The target is a putative pterin-4-alpha-carbinolamine dehydratase from an unclassified Limnohabitans.

Target sequence: MSNDLLSTDQVEDCLKNLHQWTCNFSDLYISKVWRFESYQTAIAMLVKVSELADRQNHHPEITSSYTQVRIKLWTHDAQGLTRKDFELAKAIDQLVEQEFLPTK

Starting antibody Fv, with heavy and light chains each numbered sequentially: VH: QVQLVQSGAEVKKPGASVKVSCRASGYTLTNYLISWVRQAPGQGLEWMGWIFPNGDIKDYSQKLQGRVTMTTDTSTNTVYMELRTLQSDDTAVYYCARDDFDGEASYFFYPMGVWGQGTTVTVSS VL: DVVMTQSPLSLPVTLGQPASISCRSSQSLLYSSGKNFLNWFQQGPGQSPRRLIYKASDRSSGVPDRFSGSGSGTDFTLKISRVEAEDVGVYYCMQDFTSRFTFGGGTKVEIK

A model of the two together, with the target as the first chain:
Amino acid sequence: MSNDLLSTDQVEDCLKNLHQWTCNFSDLYISKVWRFESYQTAIAMLVKVSELADRQNHHPEITSSYTQVRIKLWTHDAQGLTRKDFELAKAIDQLVEQEFLPTK
Amino acid sequence: QVQLVQSGAEVKKPGASVKVSCRASGYTLTNYLISWVRQAPGQGLEWMGWIFPNGDIKDYSQKLQGRVTMTTDTSTNTVYMELRTLQSDDTAVYYCARDDFDGEASYFFYPMGVWGQGTTVTVSS
Amino acid sequence: DVVMTQSPLSLPVTLGQPASISCRSSQSLLYSSGKNFLNWFQQGPGQSPRRLIYKASDRSSGVPDRFSGSGSGTDFTLKISRVEAEDVGVYYCMQDFTSRFTFGGGTKVEIK
């Protein structure tokens, strides 16, 4: 069952364990946005996410807009969502928590 | 003074649509998460959805998915909520509410810190 | 969706006495950073809601310190240390852990 396309129910189960990731069920991707204190912090987060993506060999669509970073995840080969998308989503959340905690 | 100003009361017939506006004064809405909440007479608060105008990112309640659309007009600093195929149980006061940054705001949105005055929508035959 | 259950539904209070409202979620709202994504709102008669508490225990700007929030995971409490006449209204908890927010059913506070 490698590279398995997830069912709607499986996607919903995965989402309930993620903090504020949304799903577009028409286009079959998940996404999240972060708002940072500065442009430099947003770019630093984007760079760290790119390194994580290379390590997992799974690459998101990343949009940077000043202090905001949006990440979209889907599995090209499956033309939808697989466990790789949710694994990377969870890893990104952990990265932000570990390395980008607010100063307060 | 920070305010969210909503459009005026509406009376609609079943099957029609309503579009409620929410305009910010004193600051730009594009970098804030805007939620819509409604309250039927004598009932509790019901979350309808949120929109983050930059990047047109949004989510809707499962109950209203397919009937609700939230949009923005950055030129007028306004967010819209449209509810289609109205029924009598859509009679409610509709509120918009914006996040705020009076806490640890770097990574998280702290929703509904600033509220609009509400818009009464009555659906009757 | 995450179900939020409040108790009691109605809370008659005596001026100057403490009051306590309970909120329970159908899943943990505790994020790995130690933060709980639970909010408390107050709605006076004929008024828009206002947020009292976010992150389970942080007071919003301008909220008197007689209001305090506590709890973690699935069980949360809003306390009013000394009820004042202006505290009459309906109180709602809300979770924002998931992308689809959900409110509790509300607790009506009234002076007896």

All structures here are modelled, so every effect on binding is a prediction rather than a measurement.

## Design 1

Heavy Gly55 only grazes target Arg70. After heavy G55F, is the antibody predicted to bind more or less avidly?

More avidly, it seems. The ring lies against target Val33, Thr63, Ser65, Gln68, Val69 and Arg70, probably burying strand surface that glycine leaves uncovered. This design becomes the parent.

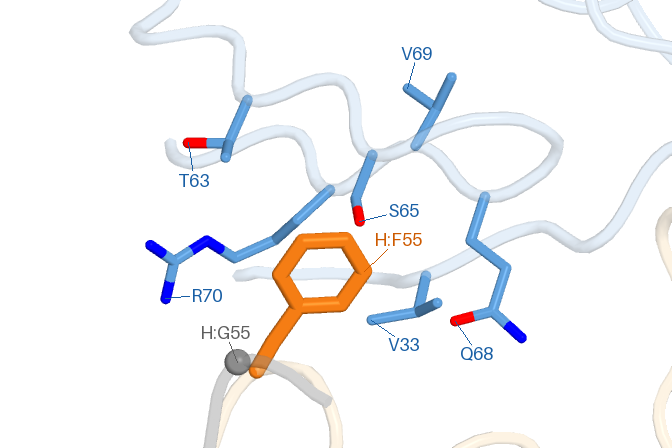
Heavy G55F, with the old residue gray, the new one orange, and target Val33, Thr63, Ser65, Gln68, Val69 and Arg70 blue. Each close-up shows one of several predicted models, with close polar atoms joined by dashes; the text counts only contacts that most of the models share.

## Design 2

Heavy Phe108 and light Tyr31 touch target His19. The tyrosine also meets target Asp93 and Glu97, and light Ser33 hydrogen-bonds to that glutamate. Is a variant with heavy F108V, light Y31E and light S33Y a worse binder than the parent?

Yes, it is predicted to be far worse. Light Tyr33 bonds to target Gln98, but light Glu31 sits near both acidic helix residues. Repulsion is a likely contributor.

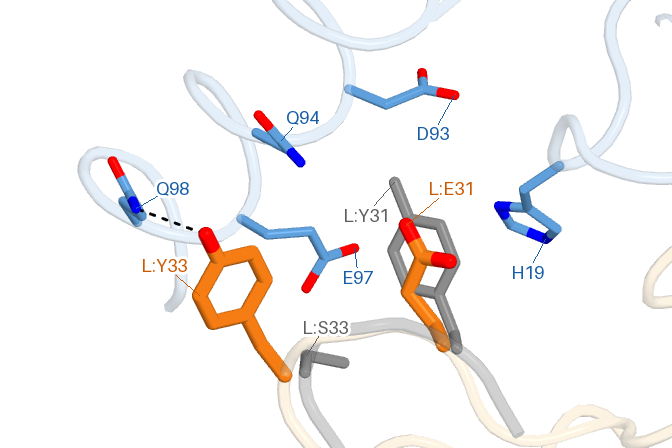
Light Y31E and S33Y beside target His19, Asp93, Gln94, Glu97 and Gln98.

## Design 3

Heavy Phe52 rests on target Val33 and Gln68, and heavy Asp99 forms a salt bridge with target Arg35. Light Ser99 touches target Gln20 and Thr22 and bonds to the Trp21 backbone. Are heavy F52H, heavy D99Y and light S99P together neutral for binding?

No, they are computed to be highly detrimental. No reliable bound arrangement emerges, so the new contacts are unknown. Tyrosine's lack of charge and proline's inability to donate a hydrogen bond may both matter.

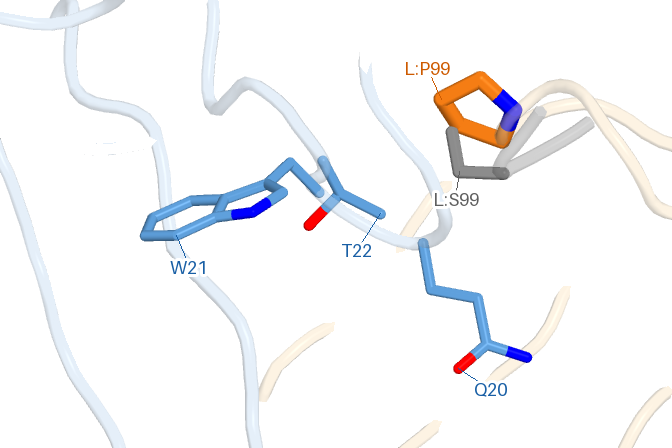
Light S99P with target Gln20, Trp21 and Thr22.

## Design 4

Heavy Asp59 brushes target Thr22, light Tyr31 meets target His19, Asp93 and Glu97, and the backbone of light Asp96 bonds to target Gln20. How does binding fare with heavy D59F, light Y31F and light D96N?

Predicted binding is impaired. Heavy Phe59 covers target Thr22 and Cys23, and both light positions keep their partners. Light Lys35 loses a salt bridge to target Glu97, but the contacts offer no clear explanation.

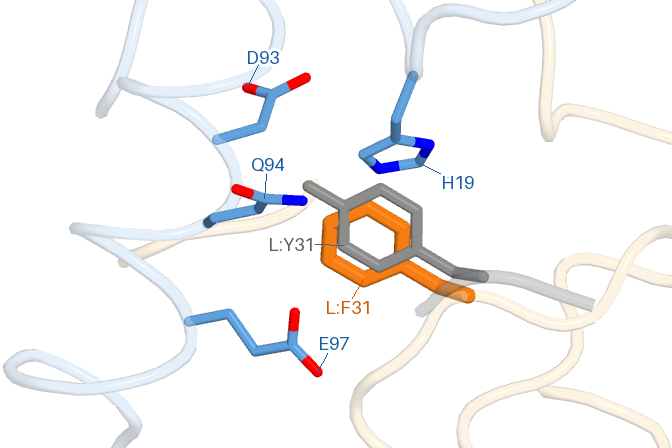
Light Y31F beside target His19, Asp93, Gln94 and Glu97.

## Design 5

Heavy Asn54 bonds to target Gln68. Heavy Tyr107 lies against target Trp34, Val96, Glu97 and Leu101 and pairs backbones with Arg35. With heavy N54T and Y107R, is binding predicted to drop?

Yes, it is predicted to drop. Heavy Thr54 keeps its bond, but heavy Arg107 only skims target Arg35 and Phe36. A charged side chain probably suits this largely hydrophobic patch poorly.

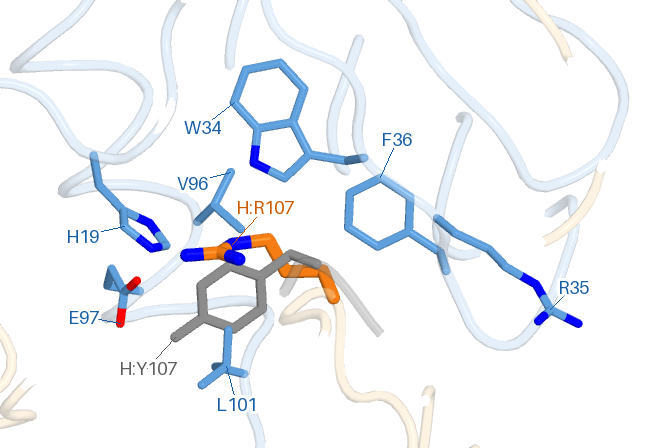
Heavy Y107R near target Trp34, Arg35, Phe36, Val96, Glu97 and Leu101.

## Design 6

Light Gln27 and Ser99 hydrogen-bond to the target backbone at Lys16 and Trp21 respectively, and light Ser33 to target Glu97. Tighter or looser binding after light Q27D, S33N and S99V?

Much looser, in the prediction. All three bonds disappear, although light Asn33 and Val99 still touch the target. Contact alone apparently cannot replace these polar interactions.

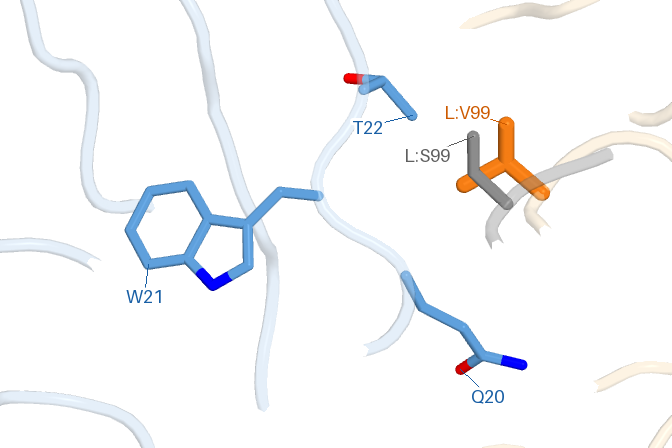
Light S99V beside target Gln20, Trp21 and Thr22.

## Design 7

The backbone of heavy Asn31 bonds to target Arg35 and Gln68, while heavy Phe55 covers the target's strands. After heavy N31F and F55H, does the antibody bind more or less avidly?

Less avidly, the model suggests. Heavy Phe31 retains the backbone bonds. Heavy His55 bonds to target Gln68 and Arg70 but loses Thr63, Ser65 and Val69, suggesting that broad nonpolar coverage is worth more here than added hydrogen bonds.

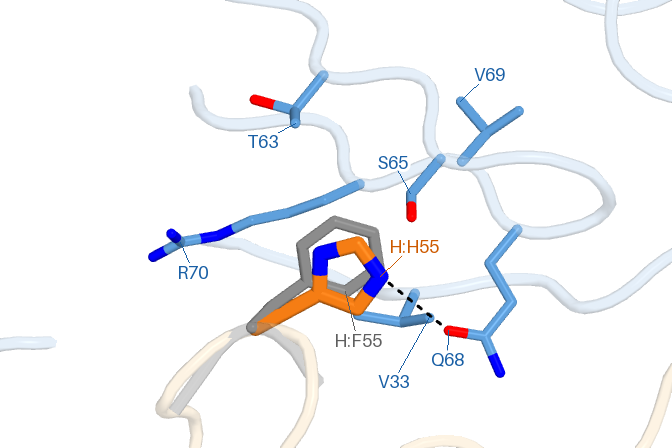
Heavy F55H with target Val33, Thr63, Ser65, Gln68, Val69 and Arg70.

## Design 8

Heavy Phe109 lies over target Val33, Trp34 and Arg35, light Phe37 touches target His19, and light Ser99 bonds to target Trp21. Does a variant with heavy F109I, light F37H and light S99Q bind worse than the parent?

Yes, its computed binding is far worse. Heavy Ile109, light His37 and light Gln99 bond to target Gln20, His19 and Cys23 respectively. These gains probably cannot offset the lost aromatic cover on the strand and the lost Trp21 bond.

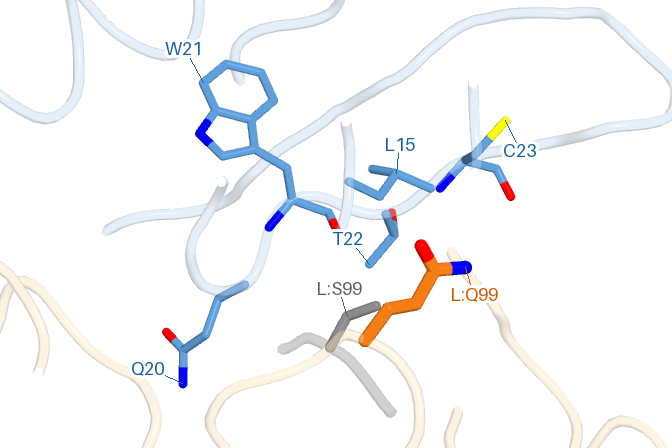
Light S99Q near target Leu15, Gln20, Trp21, Thr22 and Cys23.

## Design 9

Heavy Phe108 touches target His19, while light Phe97 rests on target Asn17 and Leu18 and pairs backbones with Gln20. Is heavy F108A with light F97D a neutral change?

No, it is predicted to be very harmful. Heavy Ala108 makes no lasting contact, and light Asp97 holds the target only through backbone bonds. Stripping both rings from this target loop is the likely cost.

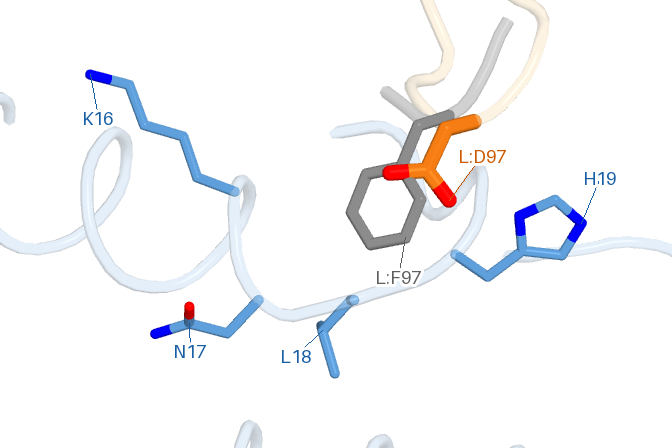
Light F97D beside target Lys16, Asn17, Leu18 and His19.

## Design 10

Heavy Ile57 leans on target Arg70, and heavy Ala105 on target Pro102. What is the binding outcome of heavy I57E and A105G?

Modelled binding improves. Heavy Glu57 forms a salt bridge with target Arg70, bonds to Ser31 and touches Val33, while heavy Gly105 scarcely reaches target Pro102. The glutamate's contacts offer a plausible reason, though neither mutation is tested alone. Both join heavy G55F in the new parent.

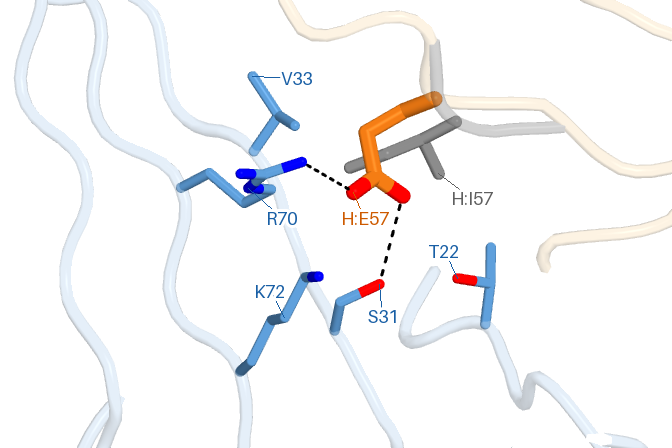
Heavy I57E near target Ser31, Val33, Arg70 and Lys72.

## Design 11

In this parent, heavy Tyr107 sits against target Phe36, Phe100, Leu101 and Pro102. If heavy Y107V is introduced, is binding expected to drop?

No, it is expected to stay about level. Valine settles against target Trp34 and Phe36, so a smaller hydrophobic residue seems sufficient. The parent keeps its tyrosine.

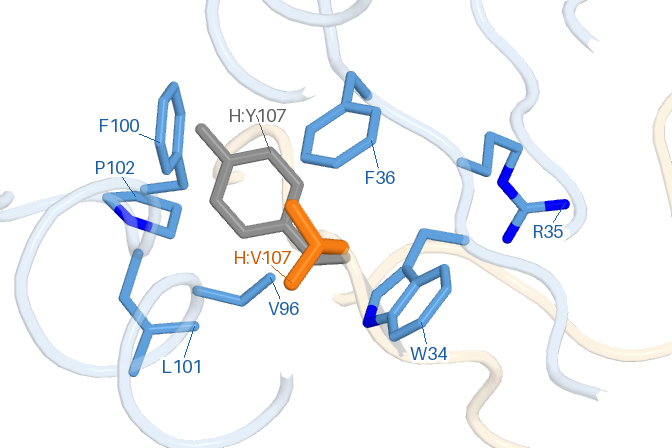
Heavy Y107V with target Trp34, Phe36, Phe100, Leu101 and Pro102.

## Design 12

Heavy Asn31 bonds to target Arg35 and Gln68, heavy Phe55 spans the target's strands, and light Asp96 bonds to target Gln20. Tighter or looser after heavy N31S, heavy F55S and light D96I?

Far looser, as modelled. Heavy Ser31 and light Ile96 keep their backbone bonds, but heavy Ser55 hardly reaches target Val33 and Arg70. Losing the ring is again the likeliest cause.

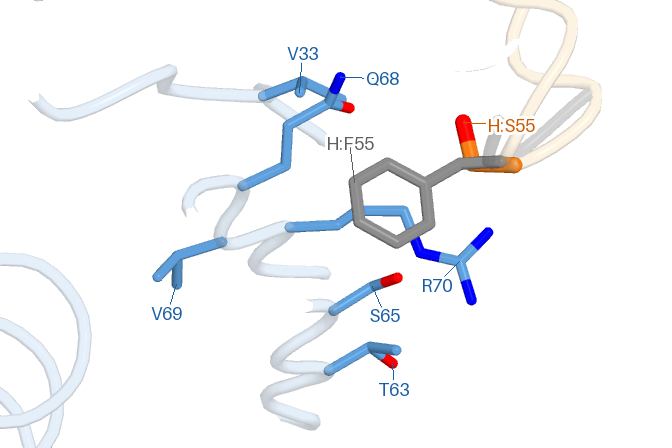
Heavy F55S with target Val33, Thr63, Ser65, Gln68, Val69 and Arg70.

## Design 13

Heavy Glu57 pairs with target Arg70, heavy Phe108 touches target His19, and light Thr98 grazes target Gln20. After heavy E57M, heavy F108L and light T98L, is binding more or less avid?

More avid, by prediction. Heavy Met57 lies along target Ser31, Lys32, Val33 and Arg70, so the salt bridge appears dispensable. Heavy Leu108 meets target Pro102 and bonds through its backbone to Arg35, while light Leu98 reaches target Lys16. Heavy Gly105 and Tyr110 gain bonds to the target's tail at Thr103 and Lys104.

Wider packing and a better-held tail may share the credit. All three mutations pass into the new parent.

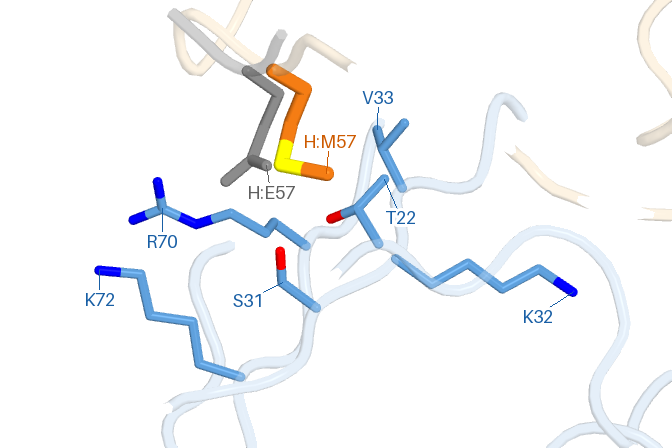
Heavy E57M near target Ser31, Lys32, Val33 and Arg70.

## Design 14

Heavy Asn31 bonds to target Arg35 and Gln68, and heavy Phe101 lies against that arginine. Is a variant with heavy N31D and F101D worse at binding than the parent?

Yes, it is predicted to be worse. Heavy Asp31 keeps both bonds and heavy Asp101 forms a salt bridge with target Arg35, but contacts with target Pro102 and Thr103 are lost elsewhere. The charge pair may not repay the loss of aromatic packing and the looser tail.

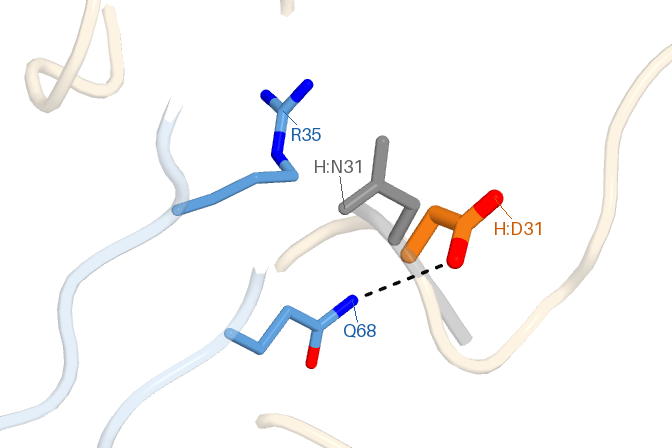
Heavy N31D beside target Arg35 and Gln68.

## Design 15

Light Phe37 rests against target His19. Is light F37S neutral as far as binding goes?

No, it is computed to be severely detrimental. Serine makes no stable contact, and the antibody shifts on the target. The ring probably helps set the orientation of the whole interface.

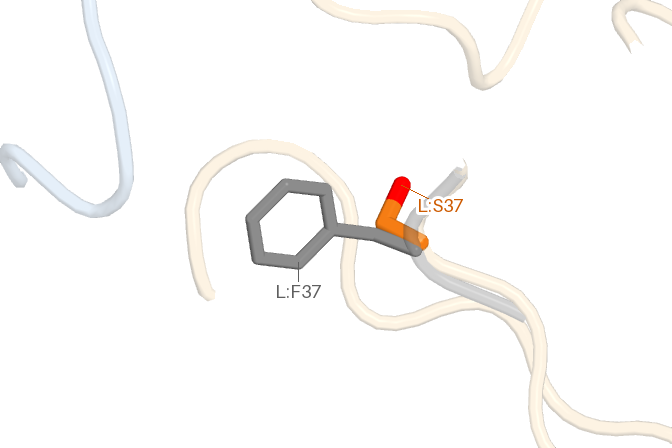
Light F37S, with the parent overlaid on the new pose and no target residue close enough to draw.

## Which design is best overall?

Design 13 is predicted to bind far better than the starting antibody, with a confidently modelled interface. Relative to the start, it carries heavy G55F, I57M, A105G and F108L, plus light T98L.

Final sequence: VH: QVQLVQSGAEVKKPGASVKVSCRASGYTLTNYLISWVRQAPGQGLEWMGWIFPNFDMKDYSQKLQGRVTMTTDTSTNTVYMELRTLQSDDTAVYYCARDDFDGEGSYLFYPMGVWGQGTTVTVSS VL: DVVMTQSPLSLPVTLGQPASISCRSSQSLLYSSGKNFLNWFQQGPGQSPRRLIYKASDRSSGVPDRFSGSGSGTDFTLKISRVEAEDVGVYYCMQDFLSRFTFGGGTKVEIK

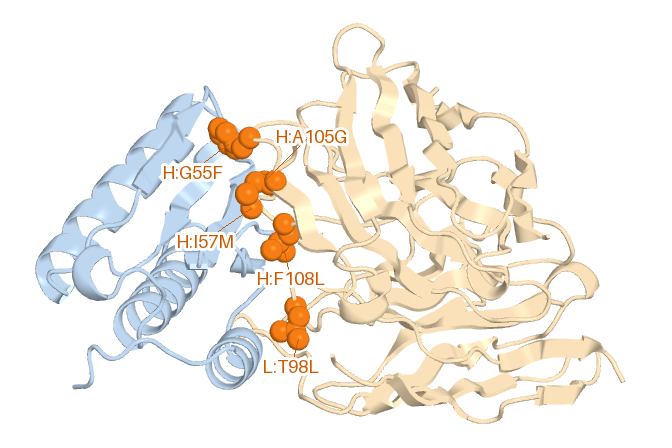
The final complex, with the target pale blue, the binder pale orange and the side chains changed from the start as orange spheres.

## What does this target want from a binder?

The predictions favor phenylalanine at heavy 55, over the target's strands, and at light 37, against target His19. Single mutations support both.

Evidence from combined mutations is less direct. It favors methionine at heavy 57, leucine at heavy 108 and light 98, and keeping heavy Asp99, Phe101 and Phe109 around target Arg35. It also favors light Tyr31 and Ser33 beside target Glu97, and light Phe97 and a small, polar Ser99 near target Gln20. Heavy 107 accepts either tyrosine or valine.

The predictions argue against negative charge near target Asp93 and Glu97, arginine at heavy 107, and trading interface rings for small or polar residues, even when a new hydrogen bond or salt bridge results.